# Mutating an antibody Fv against a barrier-to-autointegration factor-like protein

The target was the barrier-to-autointegration factor-like protein of *Mercenaria mercenaria*.

Target sequence: MPSKKVKKFASEPVGNKHVSEVGGIGEKFGKQLEEEDYEYAKDLLIEFMRLGETERRFKRFLGKLLPRANTKHIQDCYESVAGWCDNYPKEKYLLLYPKHESEE

Starting Fv, numbered sequentially along each chain: VH: EVQLVESGGGLVQPGRSLRLSCAASGFVLRYYLMHWVRQVPGKGLEWVSGINPISGSTGYVKSVKGRFTISRDNAKNSLYLQMNSLRAEDTALYYCVKQMITSSSPHGLESWGQGTLVTVSS VL: DIQMTQSPSTLSASVGDRVTITCRASQSISNRLAWYQQKPGKAPKFLIYKAKKLHRGTPSRFSGSGDGTEFSLTISSLQPDDFATYYCLEYVHLPLTFGQGTKVEIK

A model of the two together, with the target as the first chain:
């Protein structure tokens, strides 16, 4: 069963949420991701889309960046980003093409 | 797993054309900065061309500008280099390369294919 | 256009030596500098980006330093696997420019 954090993340607009708001990502893993330029939750969503929204590819990516993360951390993070993309199928493309930030 | 497989190299006479292909797997090519880099056997690396997937901007090293065209086919997840008016100086091993991107920040050239050899000789 | 100058062109060293390779840019490139290792018949291997950040899988004996126009790659204790040619790359924006390479050979 998805955790409360996973369900919350997937059911809300992502905005500029910090990466530690993603299910499976706490303060420690959030700081590690920040050091790799993944400061915002949307950065993981973008990476998930760049990997073709593929569970195996995304989990491999996470495992390489977060070598101390266990299977539950990785699963929760995947379920968070996949669930969000399922709930916001049109809005995810605005993350790839940030109209108001890149076109000004 | 990221894989880049180049093809289309061969032996051709000066003034002729070749089209290089790069089949990408393990990632969605249209979301990455993609490049061609060449290397004369026993010599150094030379960047040849690149394409920004979002803006559509392309770039070329001065010696190939006007002769070479980088392009892509997003449906086939493939990158191309059309090489016209080939010269002996274009003889090299040509690599297809994916640039590293973290979030929106590009970094170095991360993933390389095995290369395809182009030989331009009379 | 940005010019990248590596030195030395060739470096002879023994296992265990501390080796330093330098790369100079003709104008400031901030920290947008990468290092590559290449062995004969192989594609280049990505070692370092942001001048100092080790790419995943790069051994800790490798380190990078510098910003602006002057950069170096240091191997703290040369191993047999480290005999190779090394390249720097500036990646500010297109066009990208490699240094000419530094070959590290057995003394």
């Amino acid at each position: 069963m998805p955790s409360k954090k996973v369900k919350k993340f997937a059911s809300e607009p992502v905005g500029n949420k910090h990466v530690s708001e993603v299910g499976g990502i706490g303060e420690k893993f959030g700081k590690q991701l920040e050091e790799e330029d993944y400061e915002y939750a949307k950065d993981l969503l973008i990476e998930f889309m760049r990997l073709g929204e593929t569970e195996r590819r995304f989990k491999r990516f996470l495992g390489k960046l977060l070598p101390r993360a266990n299977t539950k951390h990785i699963q929760d993070c995947y379920e968070s980003v996949a669930g969000w993309c399922d709930n916001y199928p049109k809005e995810k493309y605005l993350l790839l093409y940030p109209k108001h930030e890149s076109e000004e | 797993e990221v894989q880049l497989v180049e093809s289309g190299g061969g032996l051709v006479q000066p003034g002729r054309s070749l089209r290089l292909s790069c089949a990408a797997s393990g990632f969605v090519l249209r979301y990455y900065l993609m490049h061609w880099v060449r290397q004369v056997p026993g010599k150094g690396l030379e960047w040849v061309s690149g394409i920004n997937p979002i803006s559509g901007s392309t770039g070329y090293v001065k010696s190939v500008k006007g002769r070479f065209t980088i392009s892509r086919d997003n449906a086939k997840n493939s990158l191309y280099l059309q090489m016209n008016s080939l010269r002996a100086e274009d003889t090299a091993l040509y690599y297809c390369v994916k640039q590293m991107i973290t979030s929106s920040s590009p970094h170095g050239l991360e993933s390389w294919g095995q290369g395809t050899l182009v030989t331009v000789s009379s | 256009d940005i010019q990248m100058t590596q030195s030395p062109s060739t470096l002879s060293a023994s296992v265990g030596d501390r080796v330093t390779i330098t790369c100079r840019a003709s104008q400031s490139i901030s920290n947008r500098l990468a290092w590559y290792q290449q062995k004969p018949g192989k594609a280049p291997k990505f070692l370092i980006y942001k001048a100092k950040k080790l790419h995943r899988g790069t051994p800790s004996r490798f380190s990078g330093s510098g910003d602006g126009t002057e950069f170096s790659l240091t191997i703290s204790s040369l191993q047999p696997d480290d005999f190779a040619t090394y390249y720097c790359l500036e990646y500010v924006h297109l066009p990208l420019t490699f240094g000419q390479g530094t070959k590290v050979e057995i003394k």

All structures and binding outcomes here were computed predictions, and none was measured.

## Trial 1: VH isoleucine 54 to proline and serine 103 to arginine

VH Ile54 rested against target Tyr97, and VH Ser103 hydrogen-bonded to target Asp43. When these mutations entered the starting baseline, predicted binding declined. No reliable pose emerged. Arginine may have been too long to replace serine beside Asp43, despite its complementary charge, though proline could also have contributed.

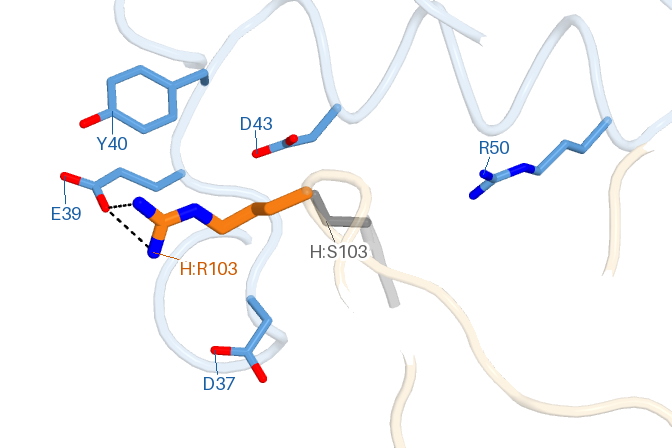
VH serine 103 to arginine, old side chain gray and new orange, with target Asp37, Glu39, Tyr40, Asp43 and Arg50 in blue. Here and below, any dashes link polar atoms that lie close in one sampled model; only those that persist from model to model count as bonds in the text.

## Trial 2: VH tyrosine 31 to glutamine, VL lysine 53 to proline

VH Tyr31 lay against target Met49, Arg50 and Leu96, while VL Lys53 grazed target Glu35 and Glu36. The computed verdict was worse binding. The variant could not be placed with confidence. Losing the aromatic ring or constraining the VL loop with proline could each have been responsible.

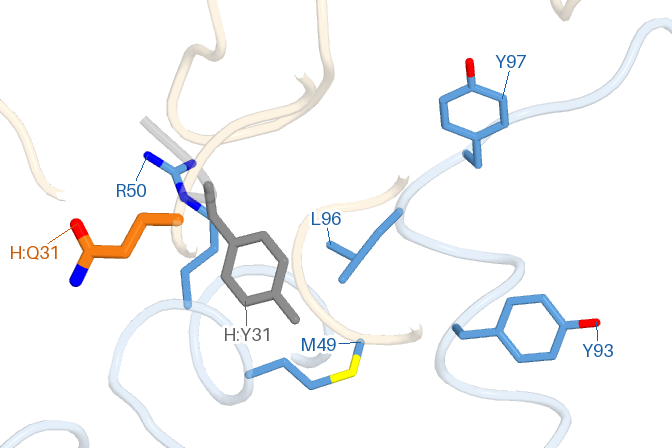
VH tyrosine 31 to glutamine, with target Met49, Arg50 and Leu96.

## Trial 3: VH serines 103 and 105 to threonine

VH Ser103 bonded to target Asp43, and VH Ser105 only brushed target Asp37. The sequence containing both threonines was predicted to bind more loosely. Its pose was uncertain. Threonine kept the hydroxyls, so an added methyl may have crowded or reshaped the loop.

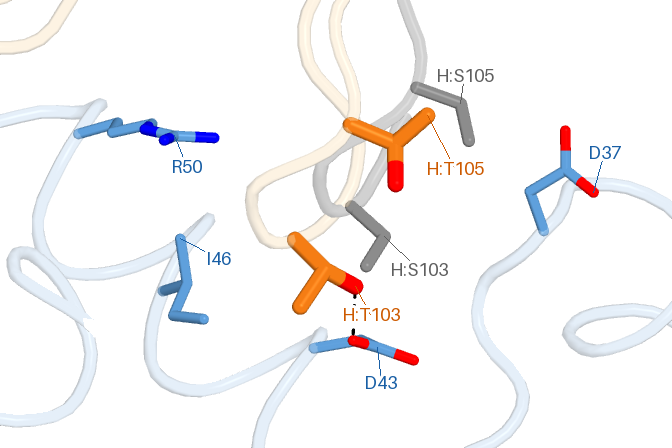
VH serines 103 and 105 to threonine, with target Asp37 and Asp43.

## Trial 4: VH glycine 26 to isoleucine, VL lysine 53 to leucine

VH Gly26 skimmed target Leu51 and Arg57, and VL Lys53 just reached target Glu35 and Glu36. These mutations were expected to lower affinity. No dependable complex resulted. Possible costs were the loss of glycine's flexibility and of a positive charge near the glutamates.

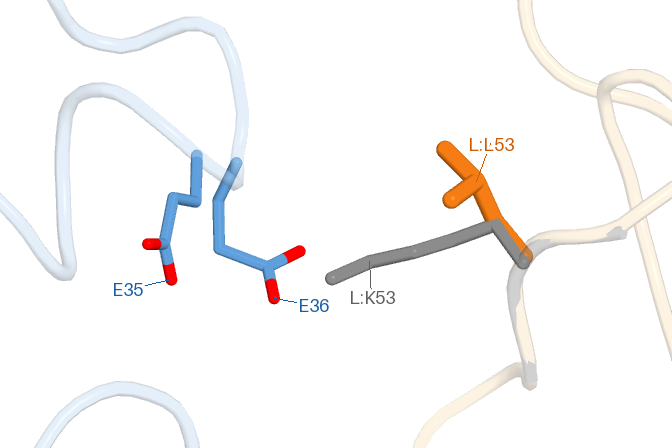
VL lysine 53 to leucine, overlaid on the earlier pose, with target Glu35 and Glu36.

## Trial 5: VH tyrosine 32 to phenylalanine and histidine 107 to lysine

VH Tyr32 leaned on target Arg50, and VH His107 hydrogen-bonded to target Asp37. The pair weakened modelled binding. The new contacts were unresolved, but offering Asp37 a positive partner was apparently not enough in this combination.

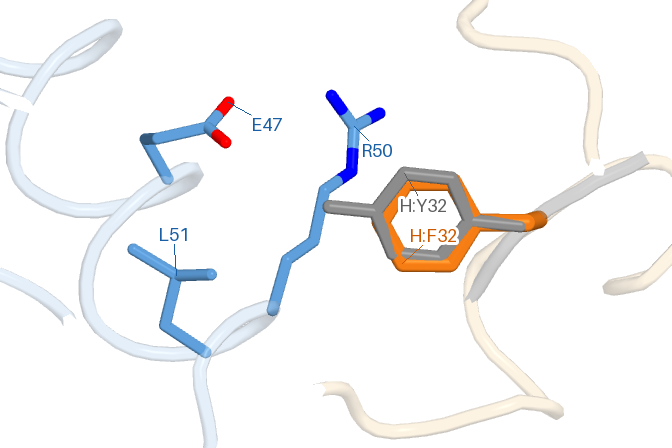
VH tyrosine 32 to phenylalanine, overlaid on the earlier pose, with target Glu47, Arg50 and Leu51.

## Trial 6: VH tyrosine 32 to phenylalanine and serine 105 to threonine

VH Tyr32 contacted target Arg50, while VH Ser105 scarcely met target Asp37. With both replaced, the predicted verdict was impairment. There was no trustworthy pose. Each mutation had now appeared in two losing pairs, so neither could be singled out.

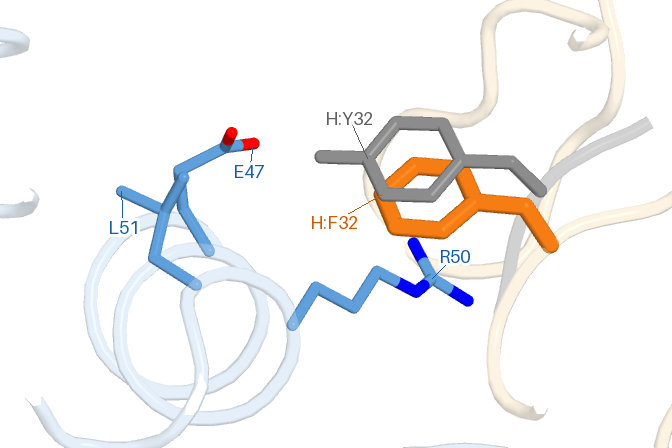
VH tyrosine 32 to phenylalanine, with target Glu47, Arg50 and Leu51.

## Trial 7: VH isoleucine 101 to valine, VL arginine 56 to tryptophan

VH Ile101 pressed against target Arg50, and VL Arg56 against target Lys64. When the mutations were introduced, computed binding declined. The binding mode was unclear. Valine may have offered too little packing surface, or the largely acidic site may have favored arginine over tryptophan.

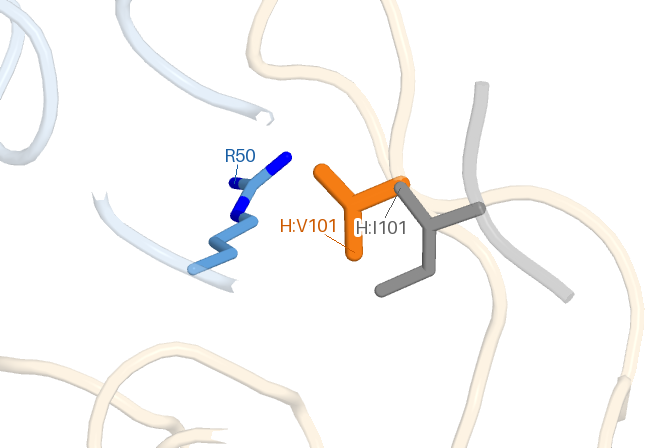
VH isoleucine 101 to valine, with target Arg50.

## Trial 8: VH tyrosine 31 to asparagine, VL arginine 56 to glycine

VH Tyr31 covered target Met49, Arg50 and Leu96, and VL Arg56 met target Lys64. The modelled verdict was worse binding. No convincing pose was found. Both replacements were smaller and plausibly gave up useful packing. The starting design remained the baseline.

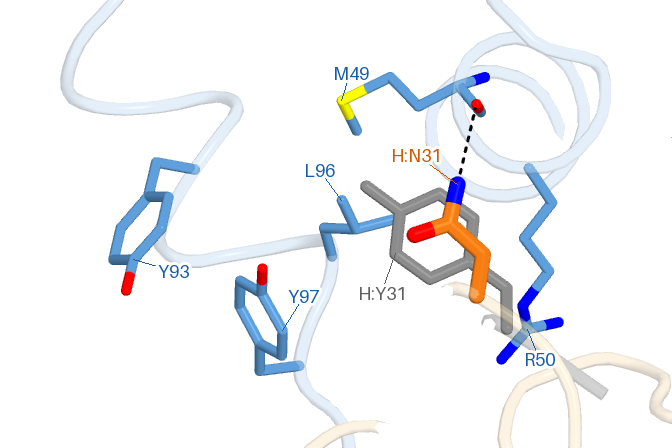
VH tyrosine 31 to asparagine, with target Met49, Arg50 and Leu96.

## Trial 9: VH asparagine 52 to glutamate, VL histidine 93 to lysine

Neither original residue touched the target consistently. The sequence containing both mutations was predicted to bind more tightly and became the baseline.

The new residues also lacked steady contacts. Packing appeared elsewhere: VH Ile54 with target Leu96, VL Lys53 with target Glu35, and VL Arg56 with target Leu65. Contacts at the mutated positions did not explain the gain, which may have been indirect.

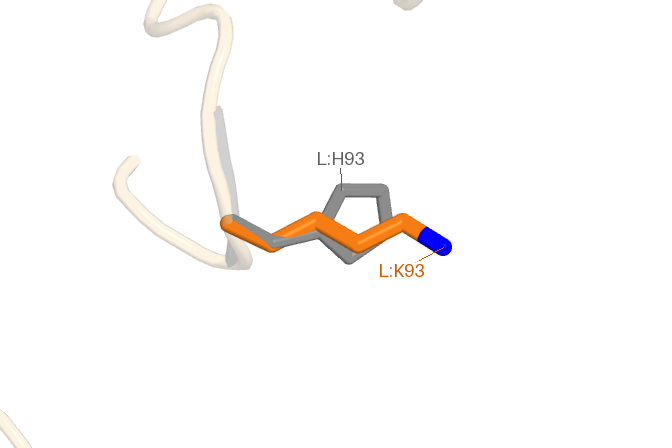
VL histidine 93 to lysine, the old binder overlaid on the new pose, with no target residue near enough to draw.

## Trial 10: VH tyrosine 31 to phenylalanine and serine 103 to arginine

VH Tyr31 packed against target Met49, Arg50 and Leu96, its backbone bonding to Arg50. VH Ser103 held target Asp43 through backbone and side-chain hydrogen bonds. The mutations were expected to lower affinity greatly. No reliable pose emerged. Arginine again may have fitted poorly, although the missing tyrosine hydroxyl could also have mattered.

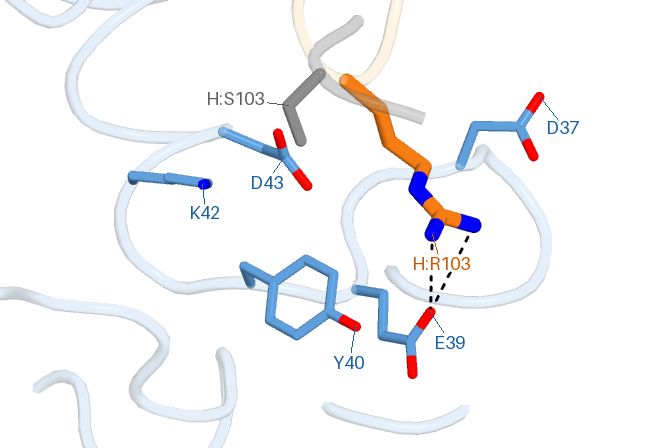
VH serine 103 to arginine, with target Asp37, Lys42 and Asp43.

## Trial 11: VH tyrosine 31 to isoleucine and isoleucine 54 to valine

VH Tyr31 sat against target Met49, Arg50 and Leu96, and VH Ile54 against target Leu96 and Tyr97. The pair sharply weakened predicted binding. Placement was uncertain. Both replacements were hydrophobic but smaller, suggesting that this patch needed size and shape as well as nonpolar character.

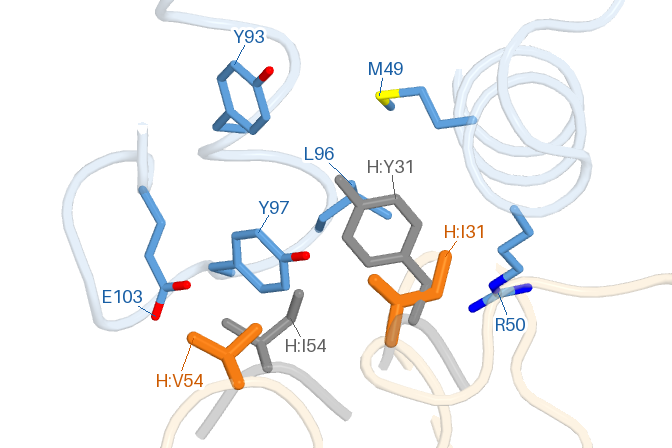
VH tyrosine 31 to isoleucine and isoleucine 54 to valine, with target Met49, Arg50, Leu96 and Tyr97.

## Trial 12: VH tyrosine 32 to glutamine and isoleucine 101 to phenylalanine

Both residues engaged target Arg50, VH Tyr32 by packing and VH Ile101 through a backbone hydrogen bond. With the mutations in place, the computed verdict was improvement, and both joined the baseline.

The pose shifted, but those interactions survived, and VH Phe101 added packing against target Arg50 and Pro98. VH Tyr31 reached target Tyr93, while VL Lys53 stopped packing against target Glu35. The new ring plausibly filled space better, though its effect was not separated from glutamine's.

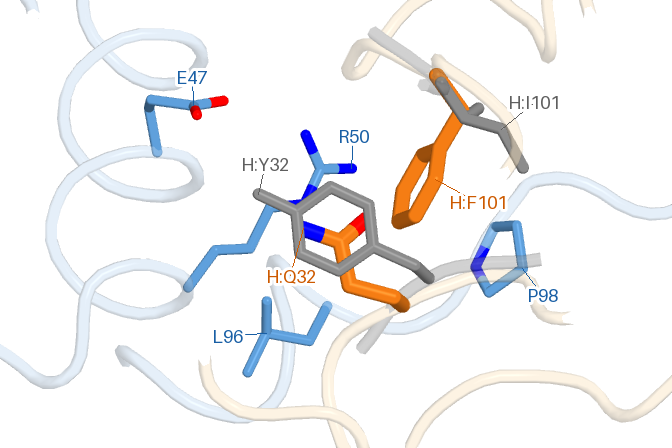
VH isoleucine 101 to phenylalanine and tyrosine 32 to glutamine, with target Glu47, Arg50, Leu96 and Pro98.

## Trial 13: VH serine 103 to phenylalanine, VL lysine 53 to arginine

VH Ser103 bonded to target Asp43 and nestled against Lys42, while VL Lys53 bonded to the backbone of target Glu35. When both were mutated, predicted binding declined steeply. No credible pose remained. A bulky nonpolar ring beside Asp43 seemed a likelier cause than the charge-preserving VL mutation.

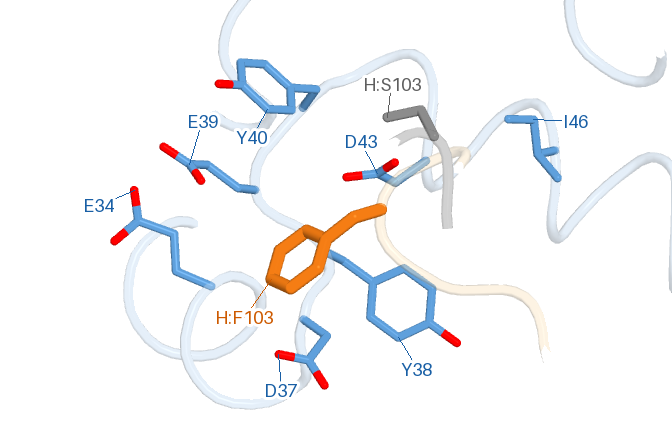
VH serine 103 to phenylalanine, with target Tyr38, Tyr40, Asp43 and Ile46.

## Trial 14: VH proline 53 to tyrosine and serine 103 to asparagine

VH Pro53 touched target Pro98, and VH Ser103 engaged target Lys42 and Asp43. The computed verdict was far worse binding. The contacts could not be established. Even polar asparagine may have been too large, or removing proline may have disturbed its loop.

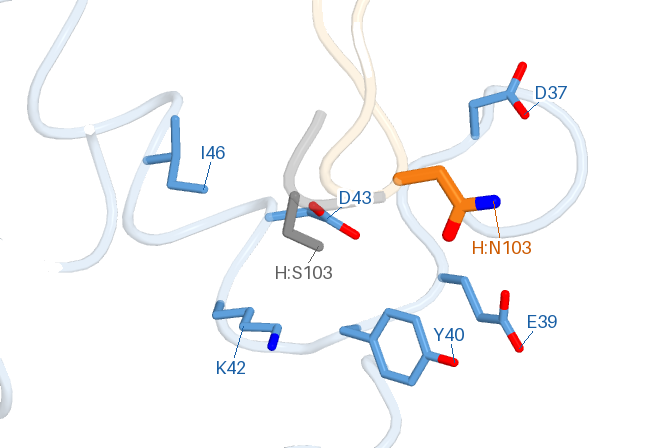
VH serine 103 to asparagine, overlaid on the earlier pose, with target Lys42, Asp43 and Ile46.

## Trial 15: VH serine 103 to alanine, VL lysine 53 to proline

VH Ser103 contacted target Lys42 and Asp43, and VL Lys53 bonded to target Glu35's backbone. The sequence containing these mutations was predicted to bind much more loosely.

VH Ala103 kept only the backbone bond to Asp43, and VL Pro53 had no lasting contact. VH Phe101 lost its bond to target Arg50, and VL Lys50 its packing against target Asp37. New bonds from VH Ser104 to the target backbone at Leu95 and Lys99 did not compensate. This suggested that the Ser103 hydroxyl mattered beyond small size, although proline may have shared the blame.

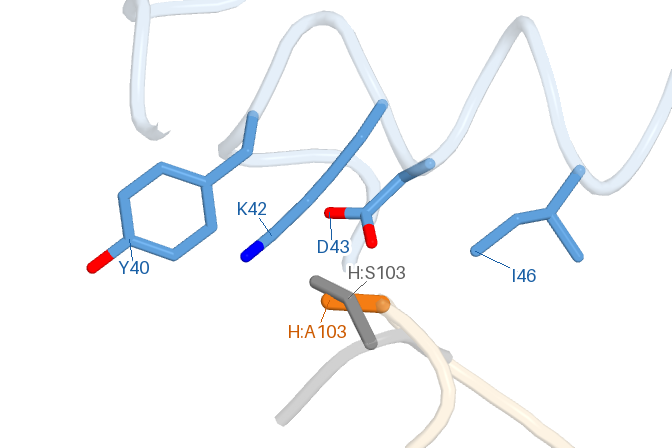
VH serine 103 to alanine, with target Tyr40, Lys42, Asp43 and Ile46.

## Trial 16: VH glycine 26 to aspartate and threonine 102 to alanine

VH Gly26 grazed target Leu51 and Arg57, and VH Thr102 rested on target Asp37. The mutations were expected to lower affinity.

VH Asp26 formed a salt bridge with target Arg57, as did VL Arg32 with target Glu104, and VH Gln32 bonded to target Arg50. However, VH Ala102 only brushed target Asp37 and Asp43, while VH Ser103 and VL Lys50 lost packing against target Lys42 and Asp37, respectively. The lost packing perhaps outweighed the polar gains.

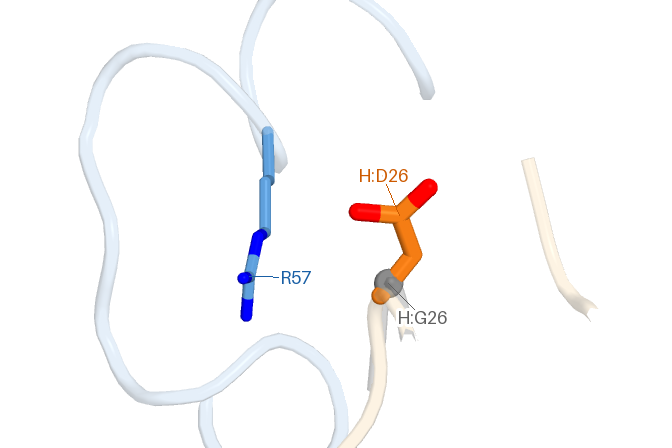
VH glycine 26 to aspartate, with target Arg57.

## Trial 17: VH histidine 107 to leucine, VL histidine 55 to lysine

VH His107 now lay against target Asp37 without its original hydrogen bond, and VL His55 had no persistent contact. The pair greatly strengthened predicted binding and was carried into the baseline.

VH Leu107 still met Asp37, and VL Lys55 made no steady contact. VH Met100 gained packing with target Tyr38, and VH Phe101 traded packing against target Arg50 for Ile46 and Leu96. VL Lys50 lost packing against Asp37. Leucine may have settled its loop onto hydrophobic surface, or lysine may have complemented the acidic site from a distance.

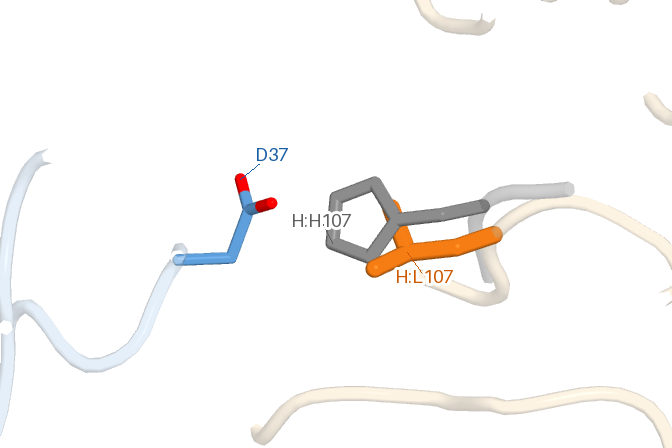
VH histidine 107 to leucine, with target Asp37.

## Trial 18: VH serine 104 to tyrosine, VL lysine 93 to serine

VH Ser104 skimmed target Tyr40 and Lys99, and VL Lys93 just reached target Glu101. With both replaced, the predicted verdict was impairment.

VH Tyr104 packed against target Ile46, Leu95 and Pro98 and bonded to Leu95's backbone, while VL Ser93 made no stable contact. The pose shifted, adding contacts with target Arg50 and Tyr38, but VH Tyr31 left target Tyr93, and VH Leu33 and Pro53 left target Pro98. Tyrosine may have displaced better packing, or the lost positive charge may have mattered.

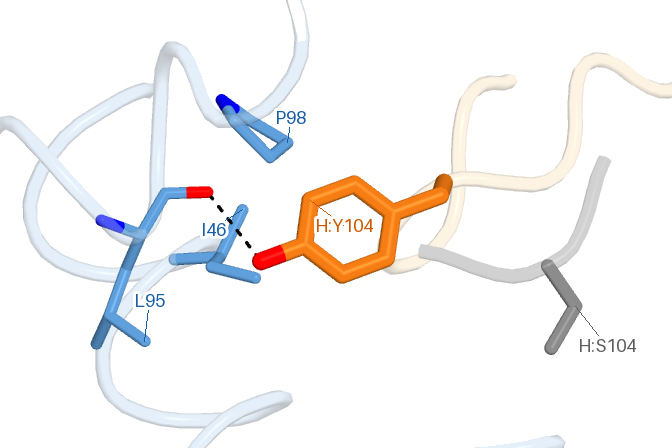
VH serine 104 to tyrosine, the old binder overlaid on the new pose, with target Ile46, Leu95 and Pro98.

## The final design and what the predictions favored

The best design came from trial 17 and was predicted to bind far better than the start, with a confidently modelled interface. It carried VH Gln32, Glu52, Phe101 and Leu107, and VL Lys55 and Lys93.

Final sequence: VH: EVQLVESGGGLVQPGRSLRLSCAASGFVLRYQLMHWVRQVPGKGLEWVSGIEPISGSTGYVKSVKGRFTISRDNAKNSLYLQMNSLRAEDTALYYCVKQMFTSSSPLGLESWGQGTLVTVSS VL: DIQMTQSPSTLSASVGDRVTITCRASQSISNRLAWYQQKPGKAPKFLIYKAKKLKRGTPSRFSGSGDGTEFSLTISSLQPDDFATYYCLEYVKLPLTFGQGTKVEIK

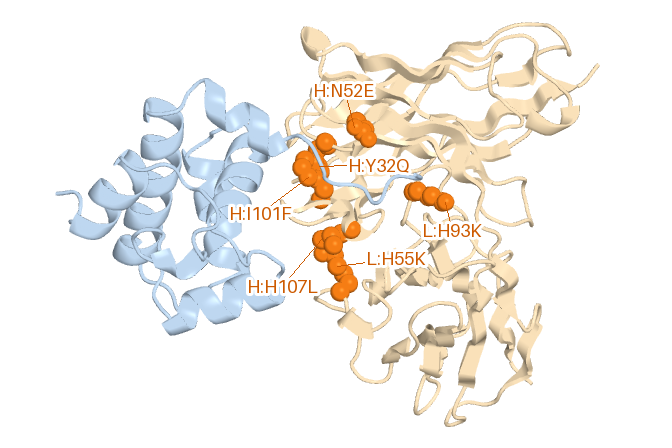
The final complex, target pale blue and binder pale orange, with side chains that differ from the start as orange spheres.

The predictions favored aromatic residues at VH 31 and 101, supported by VH Leu33, Pro53 and Ile54, across target Ile46, Met49, Arg50, Tyr93 and Leu96 to Pro98. They favored serine's small hydroxyl-bearing side chain at VH 103 for target Asp43, and nonpolar VH Met100 and Leu107 against target Tyr38 and Asp37. The target's acidic stretch from Glu35 to Asp37 suited positive VL Lys50, Lys53 and Arg56, alongside hydrogen-bonding VL Tyr49.

Because mutations came in pairs, individual preferences remained inferences. Still, the predictions disfavored every variant that replaced VH Tyr31, VH Ile54, VH Ser103, VL Lys53 or VL Arg56, and a new salt bridge or aromatic contact was no guarantee of improvement when established packing was lost.